# An antibody Fv against an NTF2 fold protein

One loop asparagine stands out in this site: in the starting model, residues from both CDR-H1 and CDR-H3 hydrogen-bond to it. It belongs to the target, an NTF2 fold domain-containing protein from Pseudomonadota, and the binder is an antibody Fv. Every structure and outcome described here comes from a model's prediction, and none has been measured in an experiment.

Target sequence: MKIHHWLLTCMFIYPSLAARADSGAQPVTEQQALRLTEIYVTQHYGKETAQAQKPYRVKKDGEHWIISGKPPKALGGNFRAVIGANGQLEKITHSK

Starting VH and VL sequences: VH: EVQLEESGGGLVTPGGSLRLSCAASGYTFSSHVMSWVRQTPEKRLEWVAFINSSGSSTSYPDTVKGRFTISRDDAKNTLYLQMSSLQSEDTAMYYCTRIYFGGFDYWGRGTTLTVSS VL: QAVVTQESALTTSPGETVTLTCRSSTGADAESYLFNWVQEKPDHLFTGLIGATDNRYAGVPVRFSGSLIGGKAALTITGAQTEDEAIYFCALNFIITAVFGGGTKLTVL

This is the structural model for those sequences.
């Protein structure tokens, strides 16, 4: 099922979700990790850096997401972020 | 199901020390950022500590920095808050909380700290 | 540091749509922040509702939704129910810090 079907699946099971389910039982998706990374990079390095280094590169490493910015055309490096299964920022660096 | 259970609250005099514990179950404790949040008698919520999943990074607001220490023992699925130099303003209900996807998704029932002469 | 401001109280009726708002004092672009929403019911029962501004946690009723409206974070309850009578806290999450608002007491009459 694609990400839109994930949302439809949640709607199909809406009556059965009266009991609290553990949202953290599911690792965050690639799309969720990319969205979180843009916010984390904005907070850490500023909105210009976050926008300028799109599109981001994504690699899954176990339950973690490794997300990096595209290097700018000028001198300088790119960011690298490690996003945990629950969506937390585990590490962020920026190369020079 | 996720369960968080705090303990160790009580009555202390100003300048005293106390350690809170939080027993976690129903999830992979070692994979989550954990937090302590307190609710004052005025019903305000105040964040008091974060600890990352590995335990390698912690953070605190200026109001408790240097007096409070968050720690974790992943082998025991337990979160700790060591508090020292306690002041009357530290009187609150203390909650163990889990962090998921940019928010505080699960909360314990809390443990009460009263700092009084 | 930032101050997070919420309405102190709102009143609604069963079946009505109500929106609670949450604003940072820094005047910063709300799109650059992670907002989250927490419900407090008696006695000291806290439940996370929304993370990352608009992500409803599993098990939270679909009538709850999070959004950004006019530079503020918003919690909308579409078709409020009597059990939604509670205190709702907004929090602003940074990478290593968080700031809570004062909470909105919602009455459902």

Numbering runs sequentially along each chain and follows no antibody scheme. Binder residues are marked VH or VL, and unmarked residues are the target's. VH covers the asparagine, N86, and the stretch around D22, while VL lies mainly along the helical surface from R35 to K47. Each design is made from, and compared with, the working design, meaning the best one so far.

## CDR-L2 and CDR-H2 at the rim

The first design makes the substitution VL Y57L in CDR-L2, where the tyrosine only grazes S23. With this substitution, predicted binding weakens, and the starting sequence remains the working design. The model finds no reliable placement for the variant. So slight a contact hardly explains the loss, though the ring may help support its own loop.

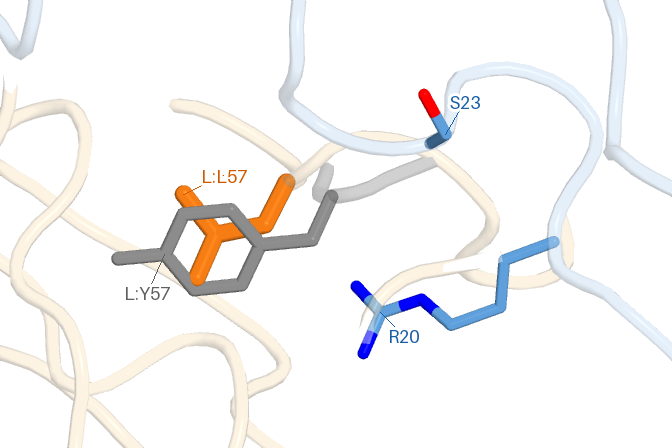
VL Y57L near target R20 and S23, with the old side chain in gray, the new one in orange and target residues in blue. Here and below, any dashes link polar atoms that lie close in one sampled model; some don't hold up in repeat predictions, and the text doesn't count them.

The next design pairs VL Y57N with VH S53H, at a CDR-H2 serine that just reaches Q88 and E90. Adding the pair should make binding weaker, and neither is kept. The pose is too uncertain to read, and the two effects cannot be separated, although both designs lacking the VL tyrosine fare worse.

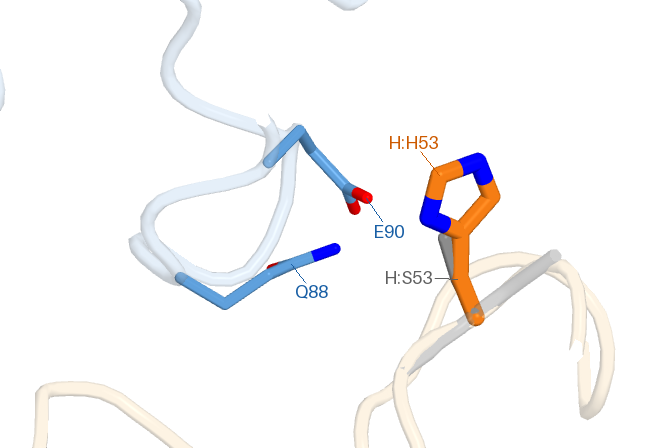
VH S53H laid onto the working design's pose, beside target Q88 and E90.

## The helical face and the N86 loop

VL L34F enlarges a CDR-L1 leucine that rests against the hydrophobic patch of L36, I39 and Y40. The effect on this binder is lower predicted affinity, so the leucine stays. No dependable complex emerges. Since both side chains are nonpolar, a plausible inference is that the larger, rigid ring fits the patch less well.

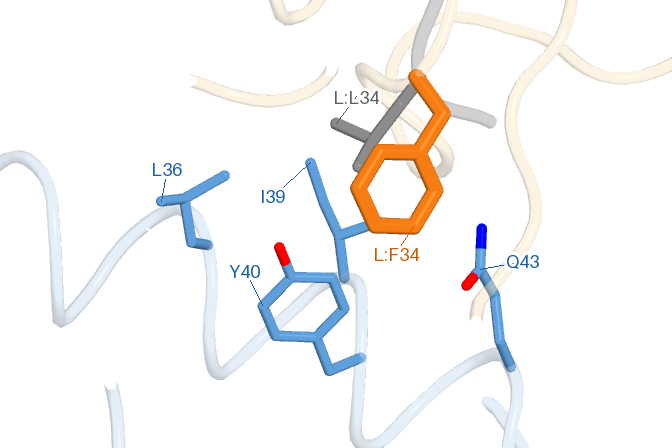
VL L34F superimposed on the working design's pose, with target L36, I39, Y40 and Q43.

VH I99D puts an acid into CDR-H3, at an isoleucine whose backbone hydrogen-bonds to N86. This substitution is predicted to disfavor binding and is dropped. Its contacts cannot be assigned with confidence. Aspartate could in principle make the same backbone bond, so the cost may lie in partly burying a charge or losing bulk that shapes the loop.

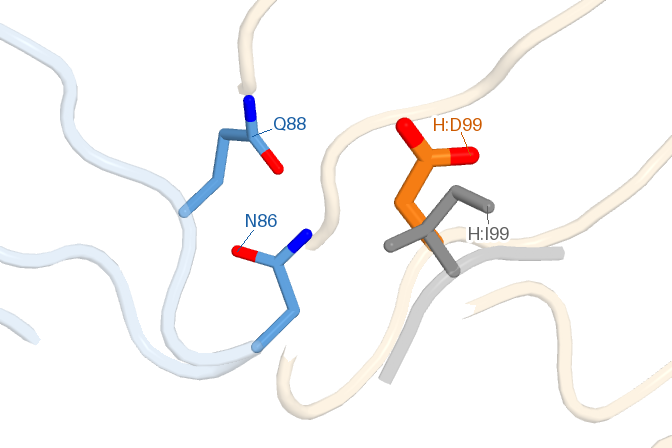
VH I99D next to target N86 and Q88.

Another design combines VH Y106K, at a CDR-H3 tyrosine lying against D22, with VL I95T, at a CDR-L3 isoleucine touching Q43, H44 and L89. Against the working design, the prediction is worse, and both are set aside. The model does not settle on a pose. Each substitution gives up packing surface, and either could be responsible.

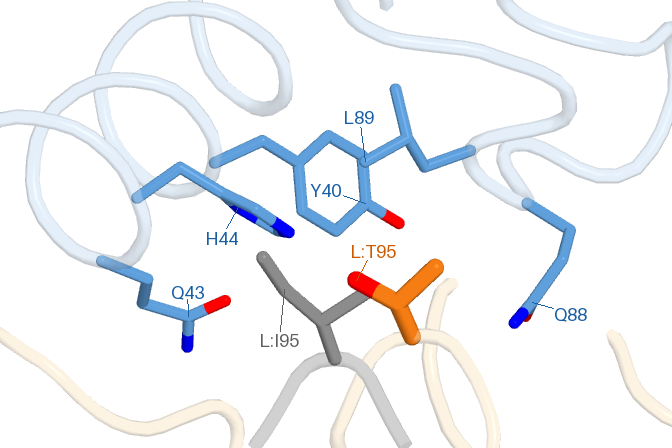
VL I95T among target Y40, Q43, H44, Q88 and L89.

VH H32T and VL S32L alter the first CDR of each chain. The histidine packs against N86 and hydrogen-bonds to it, while the serine bonds to Q43 through its backbone. The computation predicts that the pair weakens binding, and it is not carried forward. There is no trustworthy structure to inspect, so a poorer grip on N86 is only one possible cause.

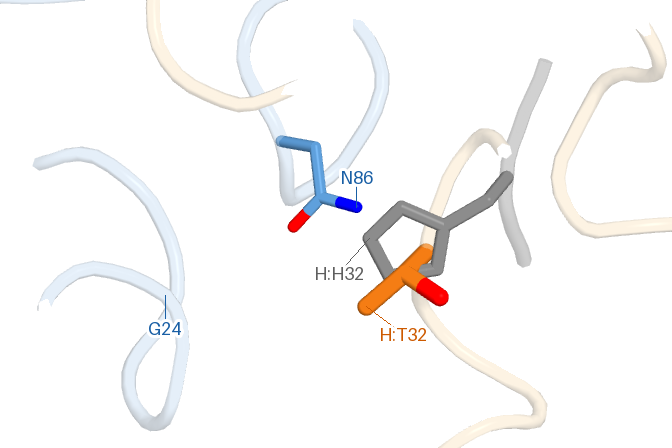
VH H32T with target G24 and N86.

VL S32Y changes that same CDR-L1 serine alone, whose only contact is the backbone bond to Q43. With tyrosine here, predicted binding improves, and this becomes the working design. The backbone bond persists, and the ring now lies against T42 and K47. It probably helps by covering surface that serine is too short to reach.

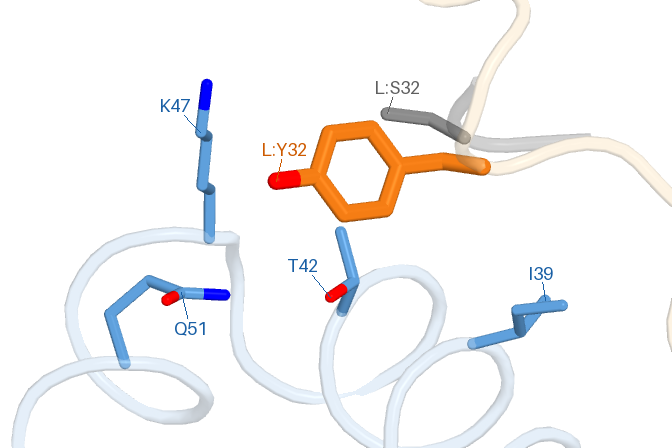
VL S32Y with target I39, T42, K47 and Q51.

The next design carries VH Y106Q and VL I95Q. In the working design, the VH tyrosine touches R20 and hydrogen-bonds to the A21 backbone, while the VL isoleucine meets Y40, Q43 and L89 and makes a backbone bond to Q43. Adding the two glutamines should leave predicted binding about the same, and they are not adopted.

VH Q106 has no stable contact, and nearby VH V2 lets go of D22 and VH Y100 of S23. VL Q95 keeps the backbone bond, adds a hydrogen bond to the Q43 backbone and leans on H44. These gains may offset the losses.

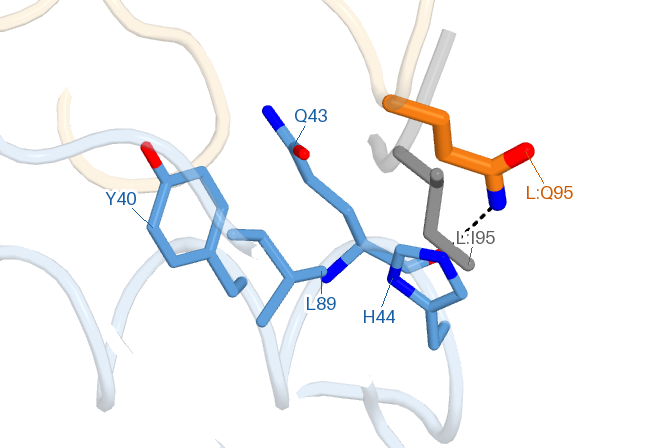
VL I95Q beside target Y40, Q43, H44 and L89.

VH S31K and VH H32Y replace CDR-H1 neighbors that both meet N86, the serine by a backbone bond and the histidine by packing. Together they lower the computed affinity, so the working design stands. The lysine forms a salt bridge with E63 and the tyrosine still touches N86, but the backbone bond is gone. D22 also loses its salt bridge with VH R98 and its contact with VH V2, and VH Y100 loses its bond to S23. The new charge pair seems too little to repay that disturbance.

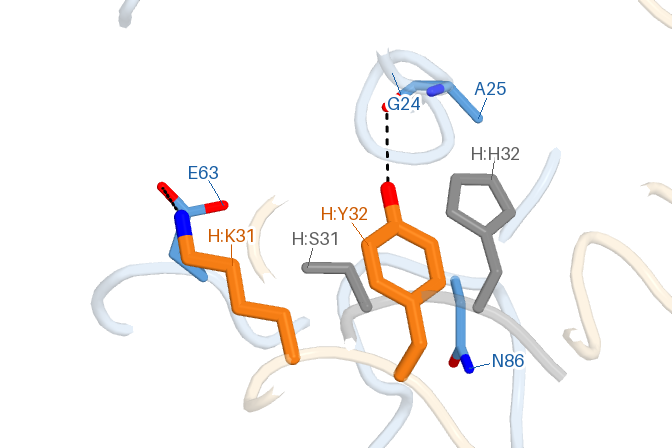
VH S31K and VH H32Y with target G24, A25, E63 and N86.

## The CDR-H3 center and the Q88 edge

VH F101Y adds a hydroxyl to a CDR-H3 ring that sits against V28, Q32 and L36, at a position bonded backbone to backbone with N86. In the model, this substitution at the heart of the interface strongly favors binding, and it joins the working design. The tyrosine retains all those contacts and gains a hydrogen bond to R35. The likely advantage is that the hydroxyl finds a polar partner without sacrificing the ring's packing.

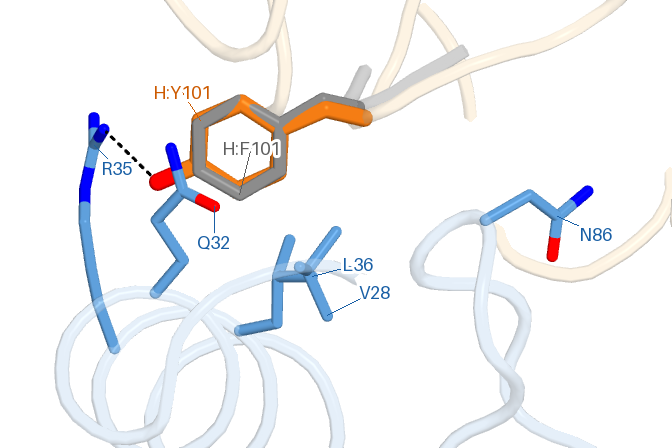
VH F101Y surrounded by target V28, Q32, R35, L36 and N86.

VH V33W and VH Y100W introduce tryptophans into CDR-H1 and CDR-H3. The valine touches Q88, while the tyrosine contacts S23, G24, V28 and N86 and hydrogen-bonds to the backbones of S23 and Q26. Relative to the working design, the prediction is about equivalent, and the pair is not taken up.

VH W33 spans Q88 and E90 and hydrogen-bonds to E90, and VH I99 picks up contacts with N86 and Q88. VH W100 preserves the packing but loses the bonds to the target backbone. A gain at one position may be cancelling a loss at the other.

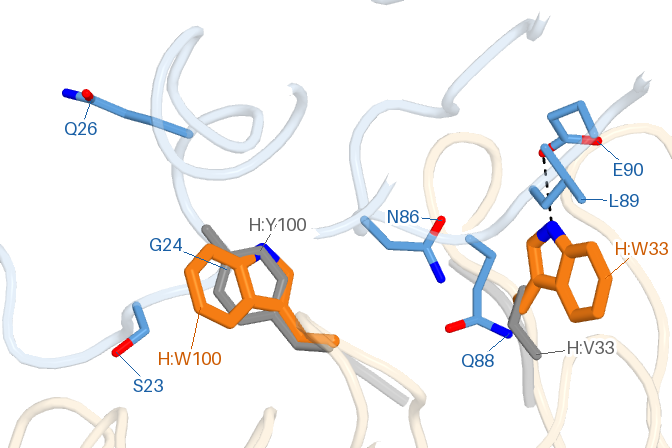
VH Y100W and VH V33W with target S23, G24, Q26, N86, Q88 and E90.

VH V33W then appears alone, again replacing the valine next to Q88. The model predicts essentially unchanged binding, so the working design keeps valine. Here the tryptophan touches only Q88, with no bond to E90. Extra bulk alone apparently adds little, which also leaves the cancellation proposed above unproven.

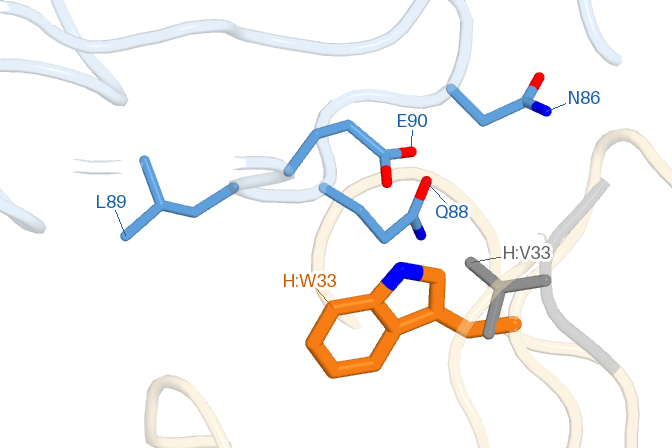
VH V33W near target N86, Q88, L89 and E90.

## CDR-L1 against T42 and K47

VL Y32L replaces the tyrosine that packs against T42 and K47, bonds to Q43 through its backbone and, in the current working design, also hydrogen-bonds to K47. With leucine, predicted binding weakens sharply, and the tyrosine is retained. Leucine holds on to T42 and Q43 but not K47. Elsewhere, VH Y100 loses its bond to Q26 and VL I95 leaves L89, while VH I99 gains a bond to N86 and VL F94 meets Q43. A shorter side chain with no hydroxyl seems unable to do the tyrosine's job.

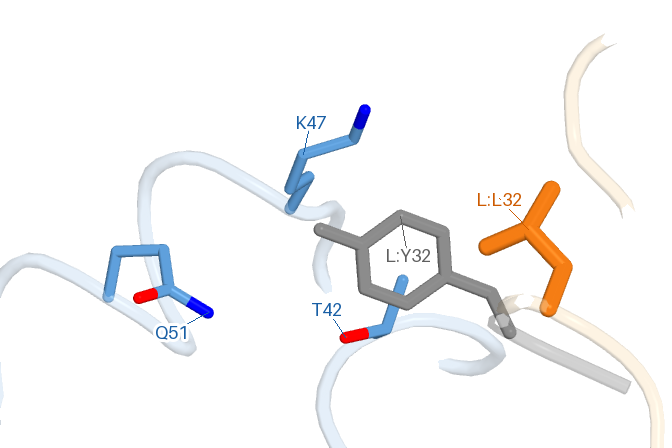
VL Y32L with target T42, K47 and Q51.

VL Y32D swaps the same tyrosine for an acid, beside the positive charge of K47. Adding this substitution is expected to make binding much weaker, and it is discarded. Aspartate does form a salt bridge with K47 and still touches T42, but the packing against K47 and the backbone bond to Q43 disappear. New contacts from VH I99 to N86 and VH Y106 to R20 do not rescue it. Taken with serine and leucine, this suggests that a broad ring with a polar tip matters more here than matching the charge.

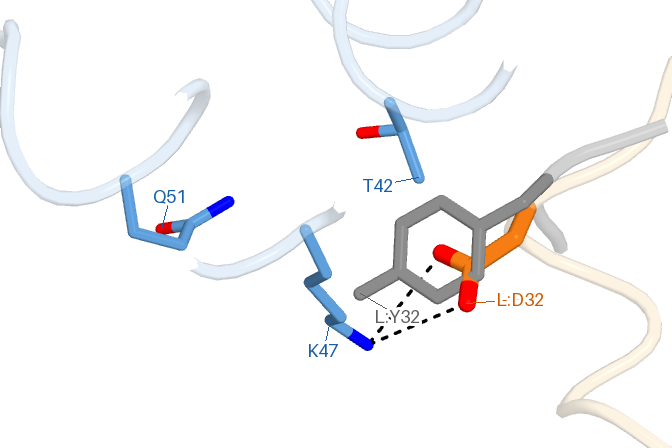
VL Y32D with target T42, K47 and Q51.

## The flanks at E90 and Q32

This design combines VH V33W, at the valine touching Q88, with VL N55S, at a CDR-L2 asparagine that only brushes Q32. Together they raise the predicted affinity, and both enter the working design. VH W33 lies across Q88 and E90 and hydrogen-bonds to E90, while VH I99 gains a backbone bond to N86 and packing against Q88. VL S55 remains at the fringe of Q32.

The contacts do not fully explain the improvement, since the same gains accompany the neutral design with two tryptophans. VH V33W alone is also neutral, so the serine appears to contribute, but it is never tested without the tryptophan.

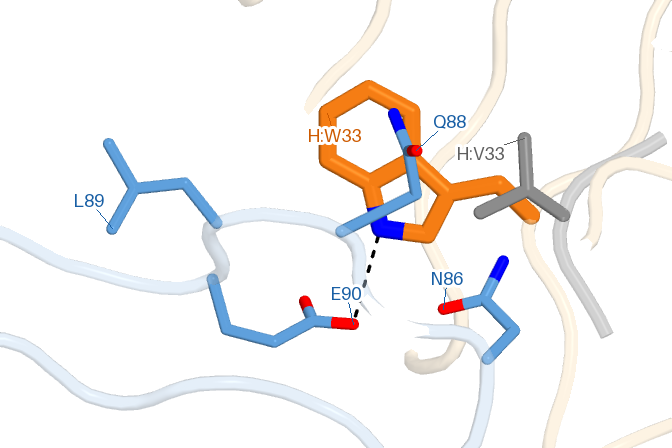
VH V33W facing target N86, Q88, L89 and E90.

## The whole interface

That last design is the best of the series and is predicted to bind far better than the start. It carries VH V33W, VH F101Y, VL S32Y and VL N55S, and its interface is modelled with confidence.

Final VH and VL sequences: VH: EVQLEESGGGLVTPGGSLRLSCAASGYTFSSHWMSWVRQTPEKRLEWVAFINSSGSSTSYPDTVKGRFTISRDDAKNTLYLQMSSLQSEDTAMYYCTRIYYGGFDYWGRGTTLTVSS VL: QAVVTQESALTTSPGETVTLTCRSSTGADAEYYLFNWVQEKPDHLFTGLIGATDSRYAGVPVRFSGSLIGGKAALTITGAQTEDEAIYFCALNFIITAVFGGGTKLTVL

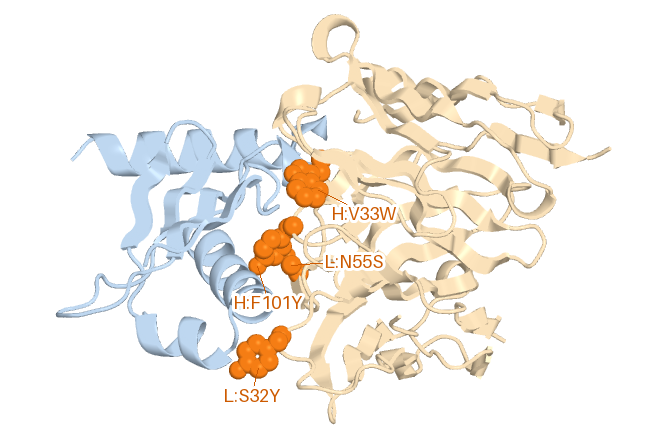
The whole final complex, with the target in pale blue, the binder in pale orange and side chains that differ from the start as orange spheres.

The predictions most clearly favor tyrosines that both pack and hydrogen-bond. VH Y101 covers V28, Q32 and L36 while reaching R35, and VL Y32 covers T42 and K47 while bonding to the lysine. Tryptophan at VH 33 is favored only in the design that also has serine at VL 55.

Around these, the favored design holds N86 with VH H32 and the CDR-H3 backbone, bonds VH Y100 to the S23 and Q26 backbones, and fits the aliphatic VL L34 against L36, I39 and Y40. It also keeps salt bridges from VH R98 to D22, VL D54 to R35 and VL D29 to K47, although those binder positions are never varied.

The predictions argue against a small, aliphatic or acidic residue at VL 32, phenylalanine at VL 34, aspartate at VH 99, and replacing VL Y57 merely because it makes little contact. They also warn against trading established packing and backbone bonds for a new salt bridge, which fares worse at both E63 and K47.